The target was a RelE/ParE family toxin from an Actinomycetes type II toxin-antitoxin system, with the sequence: MSERGARAYRTVLRPEAQSELRKIPRGAALRILAKLTELEADPLGFHTTALVSQADRRRLRVGDYRVVYTIDNGELVVWVVHVGHRSTVYDT

The starting binder was a nanobody (VHH) of 115 residues: QLQLVESGGGLVQAGGSMRLSCAASRNVKDFLMGWHRQAPGKQRELVAKILLGFTVYADSVKGRFTISRDNTKNTVYLQMNSLKVEDTAVYYCAAENRLFGLEYWGQGTQVTVSS

The two are predicted to dock like this:
Amino acid sequence: MSERGARAYRTVLRPEAQSELRKIPRGAALRILAKLTELEADPLGFHTTALVSQADRRRLRVGDYRVVYTIDNGELVVWVVHVGHRSTVYDT
Amino acid sequence: QLQLVESGGGLVQAGGSMRLSCAASRNVKDFLMGWHRQAPGKQRELVAKILLGFTVYADSVKGRFTISRDNTKNTVYLQMNSLKVEDTAVYYCAAENRLFGLEYWGQGTQVTVSS
Repeated sequence: MSERGARAYRTVLRPEAQSELRKIPRGAALRILAKLTELEADPLGFHTTALVSQADRRRLRVGDYRVVYTIDNGELVVWVVHVGHRSTVYDT
Repeated sequence: QLQLVESGGGLVQAGGSMRLSCAASRNVKDFLMGWHRQAPGKQRELVAKILLGFTVYADSVKGRFTISRDNTKNTVYLQMNSLKVEDTAVYYCAAENRLFGLEYWGQGTQVTVSS
């Protein structure tokens, strides 16, 4: 039996990422949340790059903001680790 | 505190159309609004959701269902066209604000599609 959507993921915000989202402008935070929702629904269409120094971490760009996340293929979870302005996320 | 009230469900013949409404007790423009459904003996499944004009649909309803919202009325709609017997379910409105970990559900409205 073949099942489409067997690779459907859910996003989970780590407490740090949730706190970071609450500190940025509301419109930007909502756009980030909308893009994370899109990420769940399109497992092949991620607009992302791997971080140079941390091969298991990936970065999603949303305007001037960057979302750092990891993928747990066993649990089908995208863990959102950090959210911040592009000028601050480089240092992590 | 947010209350969600669904309306518009009922009995409809296959091939027919129906529009569901979800009235929110306050402004929901910052909420991820959605419709889910649960057929007897099955798990609740996503039908459609909307945030800032971005929409996501379950594959089973793409091209037949349209989610929309009217923020001036604090209301979310589900336009269902070309209904099939397998669309029979209780339809629930949901509102989620992930900035604060908030999730709200309506009581549900029955949609029954007869052949």

Residues are numbered sequentially along each chain, not by an antibody scheme. The site consisted of a helical surface between target Gln18 and Ala41, together with a strand at Thr11 to Leu13. It mixed nonpolar residues, including Leu21, Ala29, Leu30, Leu33 and Ala34, with charged ones such as Arg22, Arg26 and Glu40. The nanobody's CDR1 met target Arg26 and Leu30, CDR2 lay along the helix from Leu30 to Ala41, and CDR3 reached both the strand and the helices.

All structures and binding outcomes described here came from a structure prediction model, and none was measured. Each design was made from and compared with the parent sequence, meaning the best binder up to that point.

The binder with F100Y was predicted to bind the target about as avidly as the parent sequence. In CDR3, Phe100 rested against target Arg22, and tyrosine, which only adds a hydroxyl to the ring, did the same. Elsewhere, binder Leu32 gained contact with target Thr37 and binder Leu99 made a backbone hydrogen bond to target Gln18, while binder Arg98 lost part of its hold on target Thr11. The substitution was not kept.

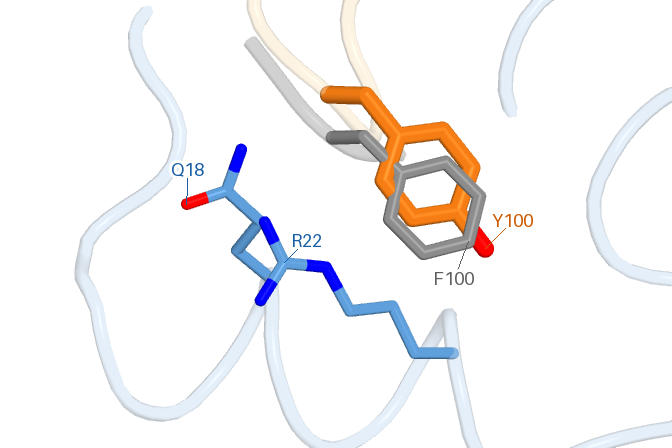
F100Y is shown near target Gln18 and Arg22, with the old side chain gray, the new one orange and the target's residues blue. Only one of the repeated predictions is pictured each time, with dashes for its possible hydrogen bonds; a bond that most other predictions lack is treated as absent in the text.

What L32I+K49E produced in the model was far weaker binding. Leu32 in CDR1 had only grazed target Thr37, whereas Lys49 in CDR2 had packed against it and formed a salt bridge with target Glu40. The design could not be placed reliably on the target and was dropped. Putting a negative charge opposite Glu40 was the likelier cause, although neither substitution was tested alone.

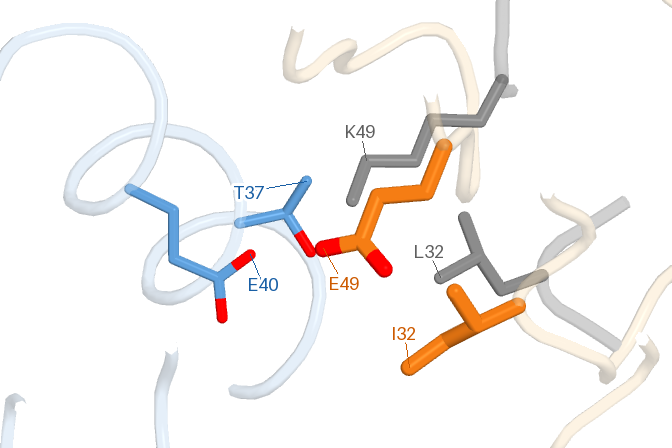
K49E and L32I are shown with target Thr37 and Glu40.

According to the structural model, F54Y+F100N greatly decreased binding, leaving no dependable complex to inspect. Phe54 in CDR2 had lain against target Ala34 and Lys35, and binder Phe100 against target Arg22. Asparagine lacks the broad face that a ring offers to an arginine, which may explain the loss, but the new hydroxyl at position 54 could also have contributed. The parent sequence stayed.

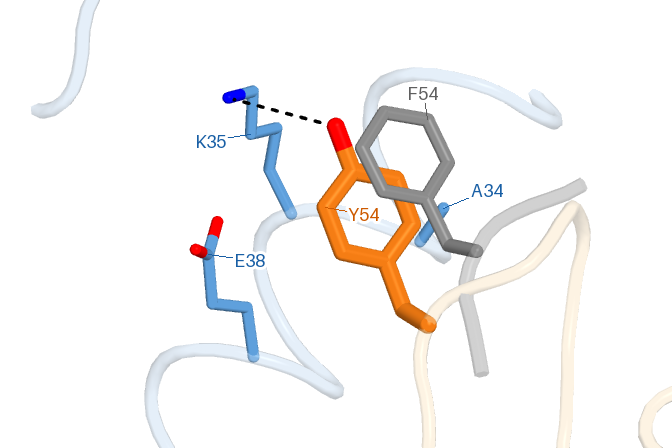
F54Y is shown beside target Ala34, Lys35 and Glu38.

With L51I+L99V, predicted binding went down. Leu51 in CDR2 had covered target Leu33 and Ala34, while Leu99 in CDR3 had nestled against target Leu21, Ala29 and Leu33. Both replacements remain hydrophobic but branch closer to the backbone, and valine is shorter. The new pose was uncertain, so poorer shape matching was only an inference. Neither substitution was retained.

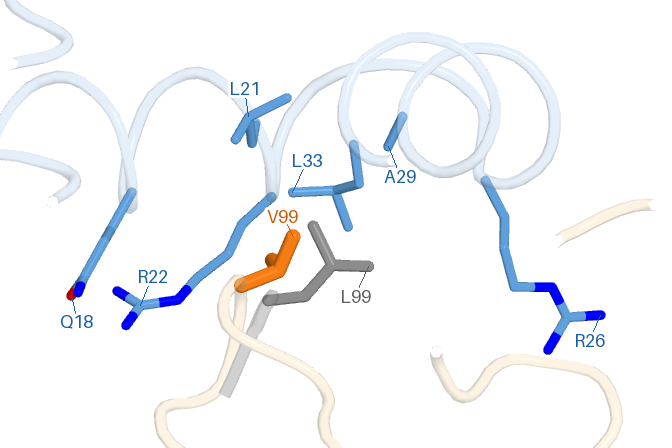
L99V is shown among target Gln18, Leu21, Arg22, Arg26, Ala29 and Leu33.

The binder with R98Q was expected to bind far less avidly than the parent sequence. Arg98 in CDR3 had packed against target Thr11, hydrogen bonded to its side chain and backbone, and paired with target Glu40. Its own backbone had bonded to target Gln18. Glutamine, shorter and uncharged, probably could not maintain this network. No convincing pose emerged, and the design was set aside.

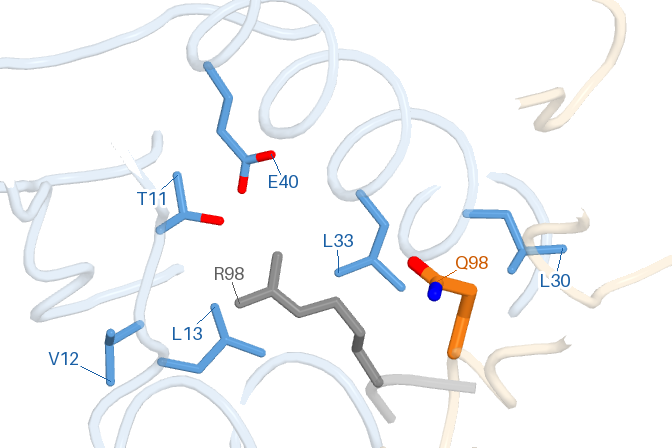
R98Q is laid onto the parent pose near target Thr11, Val12, Leu13, Leu30, Leu33 and Glu40.

R98P likewise produced far weaker predicted binding, with no reliable pose, and was discarded. Proline could supply neither the side-chain hydrogen bonds to target Thr11 nor the charge facing Glu40. It also restricts the backbone and lacks an amide hydrogen, so it may have disturbed the loop's approach to target Gln18.

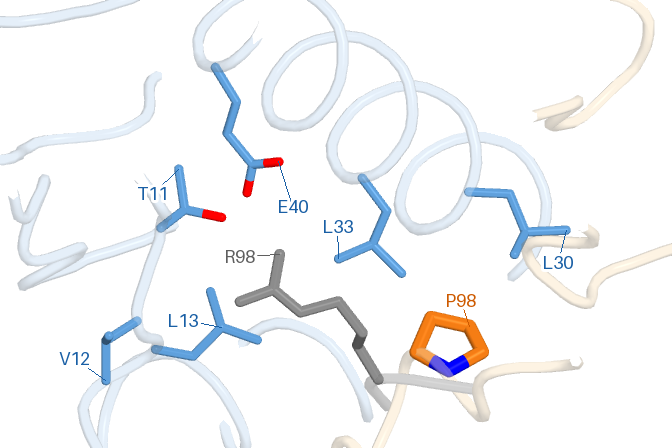
R98P is laid onto the parent pose near target Thr11, Val12, Leu13, Leu30, Leu33 and Glu40.

According to the model, L32E+R98M increased binding to the target. Where binder Leu32 had only brushed target Thr37, Glu32 packed against it and made a hydrogen bond. Binder Met98 gave up arginine's salt bridge and hydrogen bonds to target Thr11, but kept the backbone bond to Gln18 and settled against Thr11, Leu13 and Leu33. A flexible, nonpolar side chain plausibly suited those leucines, though this design alone could not divide the credit. It became the parent sequence.

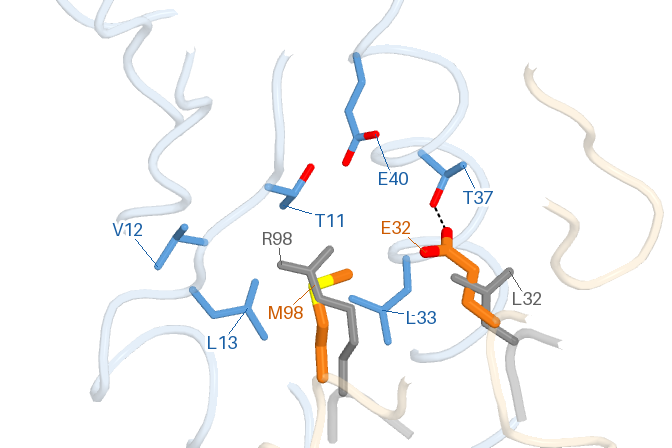
R98M and L32E are shown with target Thr11, Val12, Leu13, Leu33, Thr37 and Glu40.

When F100Y was made in this new parent, computed binding went down. Either ring lay against target Arg22, so the contacts did not explain the decline. A substitution that is neutral in one sequence need not remain so in another. The binder kept Phe100.

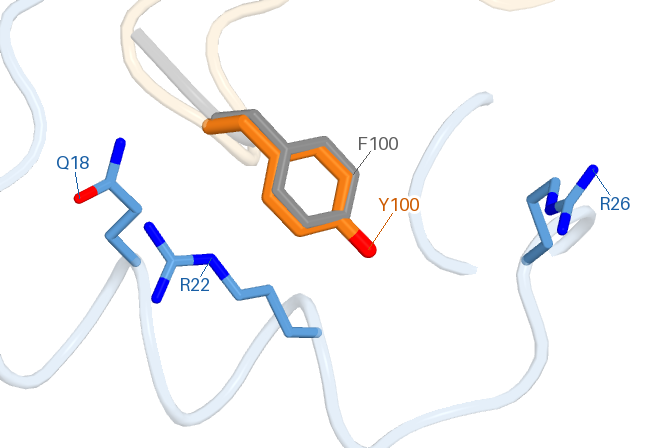
F100Y is shown with target Gln18, Arg22 and Arg26.

The binder with L99S was predicted to bind far less avidly than the parent sequence. Its Leu99 had made backbone hydrogen bonds to target Gln18 and Arg22 while its side chain covered Leu21, Ala29 and Leu33. Small, polar serine would leave that hydrophobic patch largely unfilled, a likely reason why the model found no firm placement. Leucine was retained.

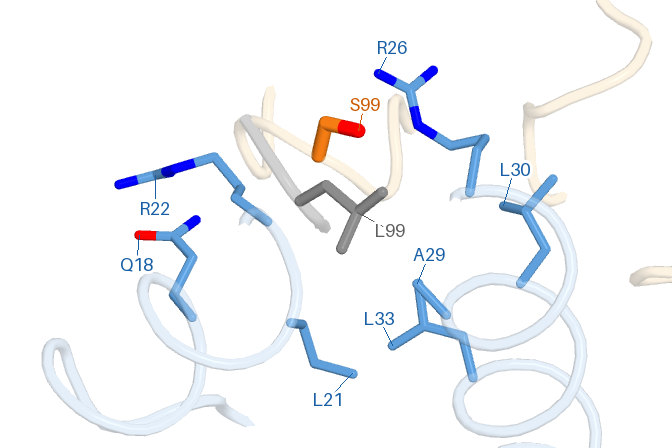
L99S is laid onto the parent pose among target Gln18, Leu21, Arg22, Arg26, Ala29, Leu30 and Leu33.

What F54N produced was essentially unaltered predicted binding. Binder Phe54 had touched target Ala34, Lys35 and Glu38, whereas Asn54 packed only against Ala34 and hydrogen bonded to its backbone. The polar interaction may have offset the lost packing, and the ring appeared dispensable here. With no gain, the parent sequence stood.

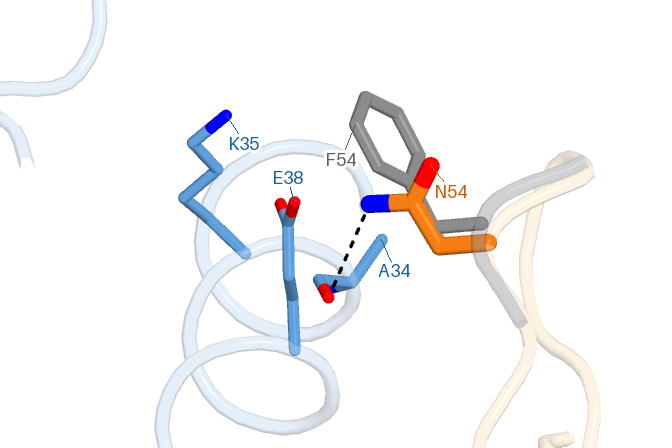
F54N is shown beside target Ala34, Lys35 and Glu38.

With L51Y+V56P in CDR2, modelled binding went down sharply. Binder Leu51 had fitted against target Leu33 and Ala34, and binder Val56 against target Thr37. Tyrosine may have been too bulky so near the helix, or proline may have distorted the binder's backbone. No trustworthy pose was available to suggest which, and both substitutions were dropped.

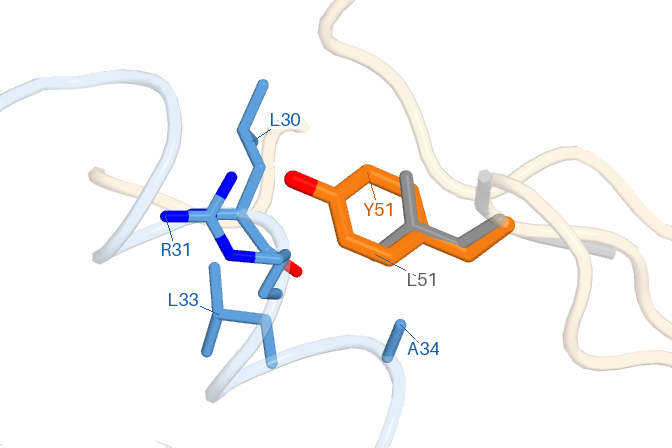
L51Y is laid onto the parent pose near target Leu30, Arg31, Leu33 and Ala34.

The binder with E32L+F100Y was expected to bind about as avidly as the parent sequence. Restoring Leu32 removed the hydrogen bond and most of the contact with target Thr37, while Tyr100 stayed against target Arg22. The contacts did not show why this pair fared better than F100Y alone in the same parent. The design was not adopted, but it allowed a useful comparison. It differed from the first F100Y design only by Met98, yet matched a better parent, which pointed to R98M as the main source of the earlier gain.

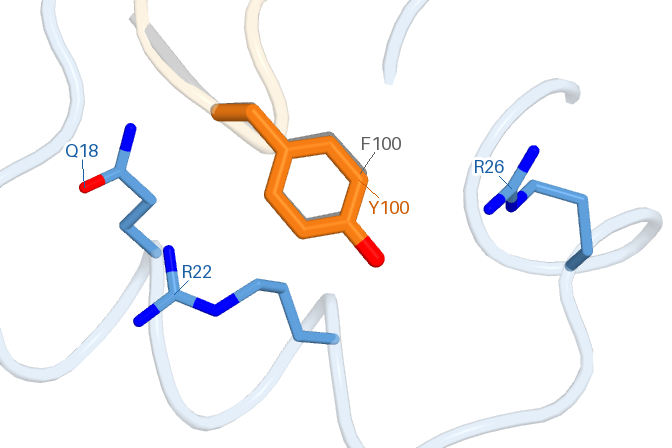
F100Y is shown near target Gln18, Arg22 and Arg26.

According to the structural model, G53T left binding about the same. Neither glycine nor threonine at this CDR2 position made a consistent target contact, which probably explained the tolerance. Neighbouring binder Leu52 lost a contact with target Ala34 at no evident cost. Gly53 remained in the parent sequence.

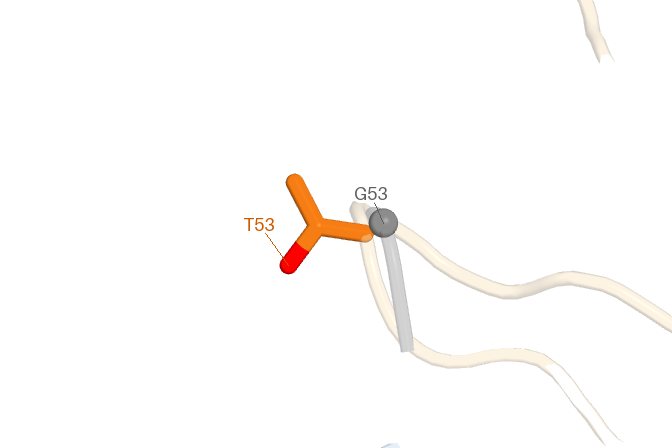
G53T is shown with no target residue close enough to be drawn.

When D30L+F100Q was introduced, predicted binding fell steeply and the pose became uncertain. Asp30 in CDR1 had formed a salt bridge with target Arg26 and touched target Leu30, while binder Phe100 had leaned on target Arg22. The pair thus removed an acidic partner from one arginine and an aromatic partner from the other. Either loss could have been responsible, and the design was rejected.

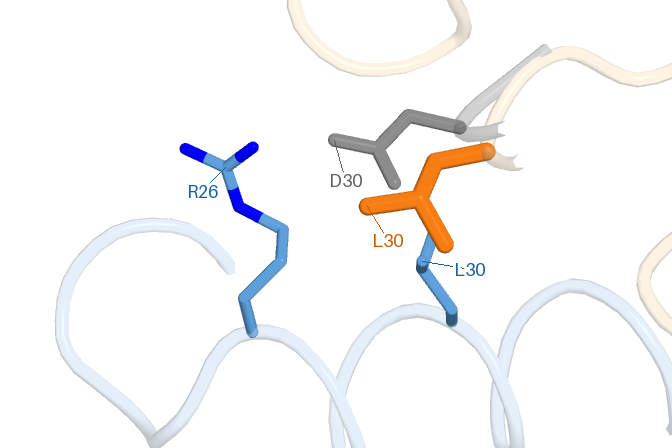
D30L is laid onto the parent pose beside target Arg26 and Leu30.

The binder with V56H+M98L was predicted to bind less avidly than the parent sequence. His56 kept valine's contact with target Thr37 and added Ala41. Leu98, like methionine, met target Thr11, Leu13 and Leu33 and preserved the backbone bond to Gln18. No lost contact accounted for the result, although branched leucine may have fitted less comfortably, or polar histidine may have been costly to bury. Neither was carried forward.

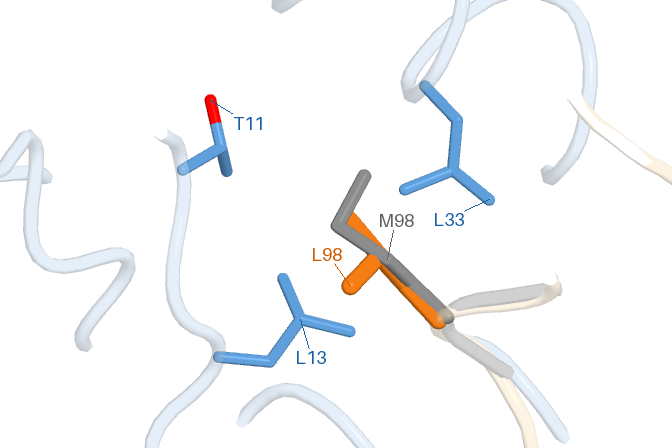
M98L is shown with target Thr11, Leu13 and Leu33.

What F54T produced in the model was tighter binding. In place of a ring spanning target Ala34, Lys35 and Glu38, Thr54 rested against Glu38 alone, and binder Asp30 gained packing against target Arg26. A compact polar residue may have suited this charged stretch of helix. Since asparagine had brought no gain, however, threonine's branched shape or a small shift of the interface probably mattered too. This design became the parent sequence.

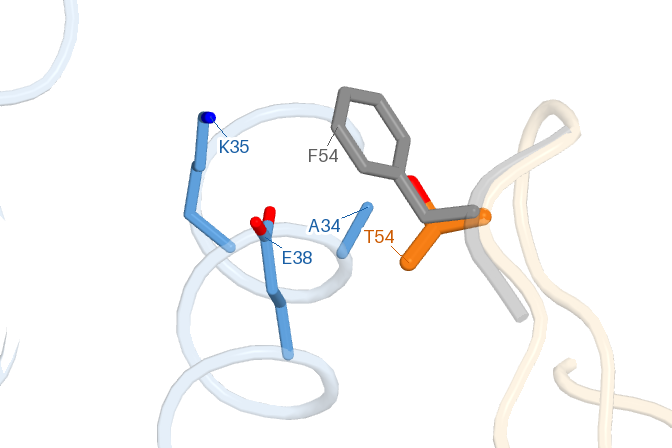
F54T is shown beside target Ala34, Lys35 and Glu38.

According to the model, E103V left binding essentially unaffected. This CDR3 position had no persistent contact with the target before or after, so exchanging a charge for a hydrophobic group presumably changed little at the interface. The substitution was not kept.

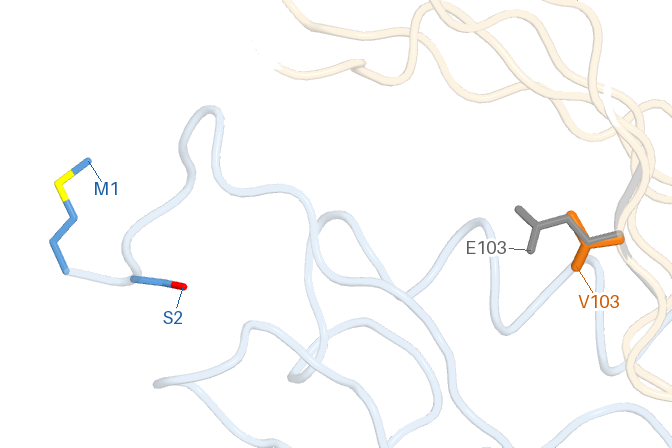
E103V is shown with target Met1 and Ser2.

With V56L, predicted binding went up. Binder Val56 had reached only target Thr37, whereas the longer leucine also lay against Glu40 and Ala41, and binder Glu32 regained packing against Thr37. Extra nonpolar reach along the helix was a plausible explanation. Histidine had also reached Ala41, but it is more polar and had been paired with M98L. V56L was carried forward.

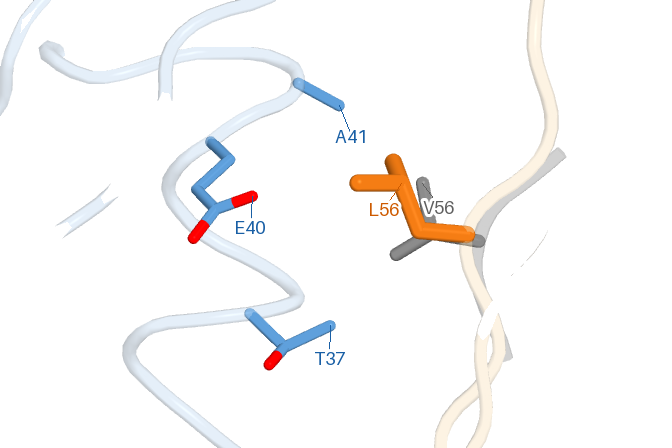
V56L is shown with target Thr37, Glu40 and Ala41.

The binder with L52F was expected to bind far less avidly than the parent sequence. Leu52 in CDR2 had fitted against target Leu30 and Arg31. Phenylalanine is also hydrophobic, so its larger, rigid ring was the probable difficulty, though the pose was too uncertain to confirm a clash. Leucine stayed.

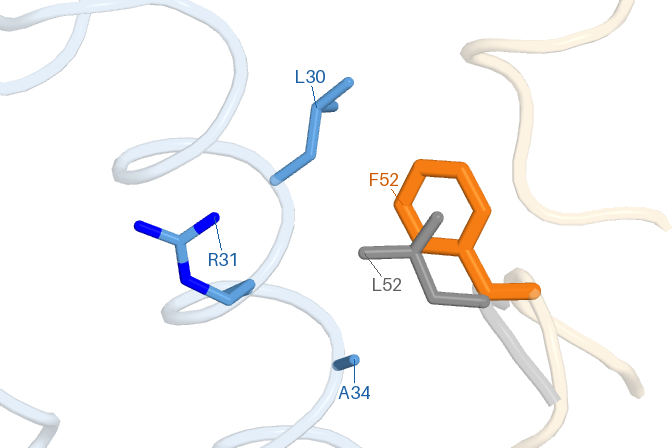
L52F is shown near target Leu30, Arg31 and Ala34.

The best design overall carried L32E+F54T+V56L+R98M and was predicted to bind far better than the starting nanobody, with a confidently modelled interface. Its sequence was: QLQLVESGGGLVQAGGSMRLSCAASRNVKDFEMGWHRQAPGKQRELVAKILLGTTLYADSVKGRFTISRDNTKNTVYLQMNSLKVEDTAVYYCAAENMLFGLEYWGQGTQVTVSS

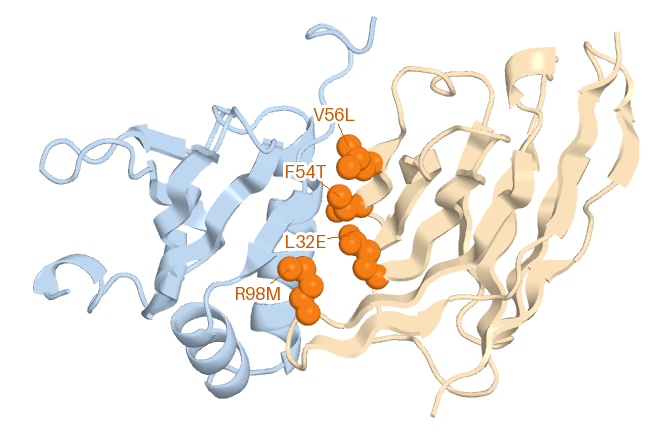
The whole final complex is shown with the target pale blue, the binder pale orange and the side chains that differ from the start as orange spheres.

For this target, the predictions favored closely fitted nonpolar side chains, flanked by complementary charges. In CDR3, that meant flexible Met98 against target Thr11, Leu13 and Leu33, and Leu99 against target Leu21, Ala29 and Leu33, with the loop's backbone bonding to Gln18 and Arg22. Phenylalanine was the safest choice at binder position 100, against target Arg22 and Arg26. In CDR2, leucines at 51, 52 and 56 covered the helix from target Leu30 to Ala41, and compact threonine did best at 54. Binder Asp30 and Lys49 supplied the charges opposite target Arg26 and Glu40, although neither was changed alone. Binder Glu32 hydrogen bonded to target Thr37 but appeared optional, and positions 53 and 103 tolerated the substitutions tried.

The predictions argued most directly against glutamine or proline at binder position 98, serine at 99 and a bulky ring at 52. Paired substitutions also gave reason to avoid breaking the salt bridges at 30 and 49, replacing the ring at 100 with an amide, reshaping Leu51 or putting proline at 56.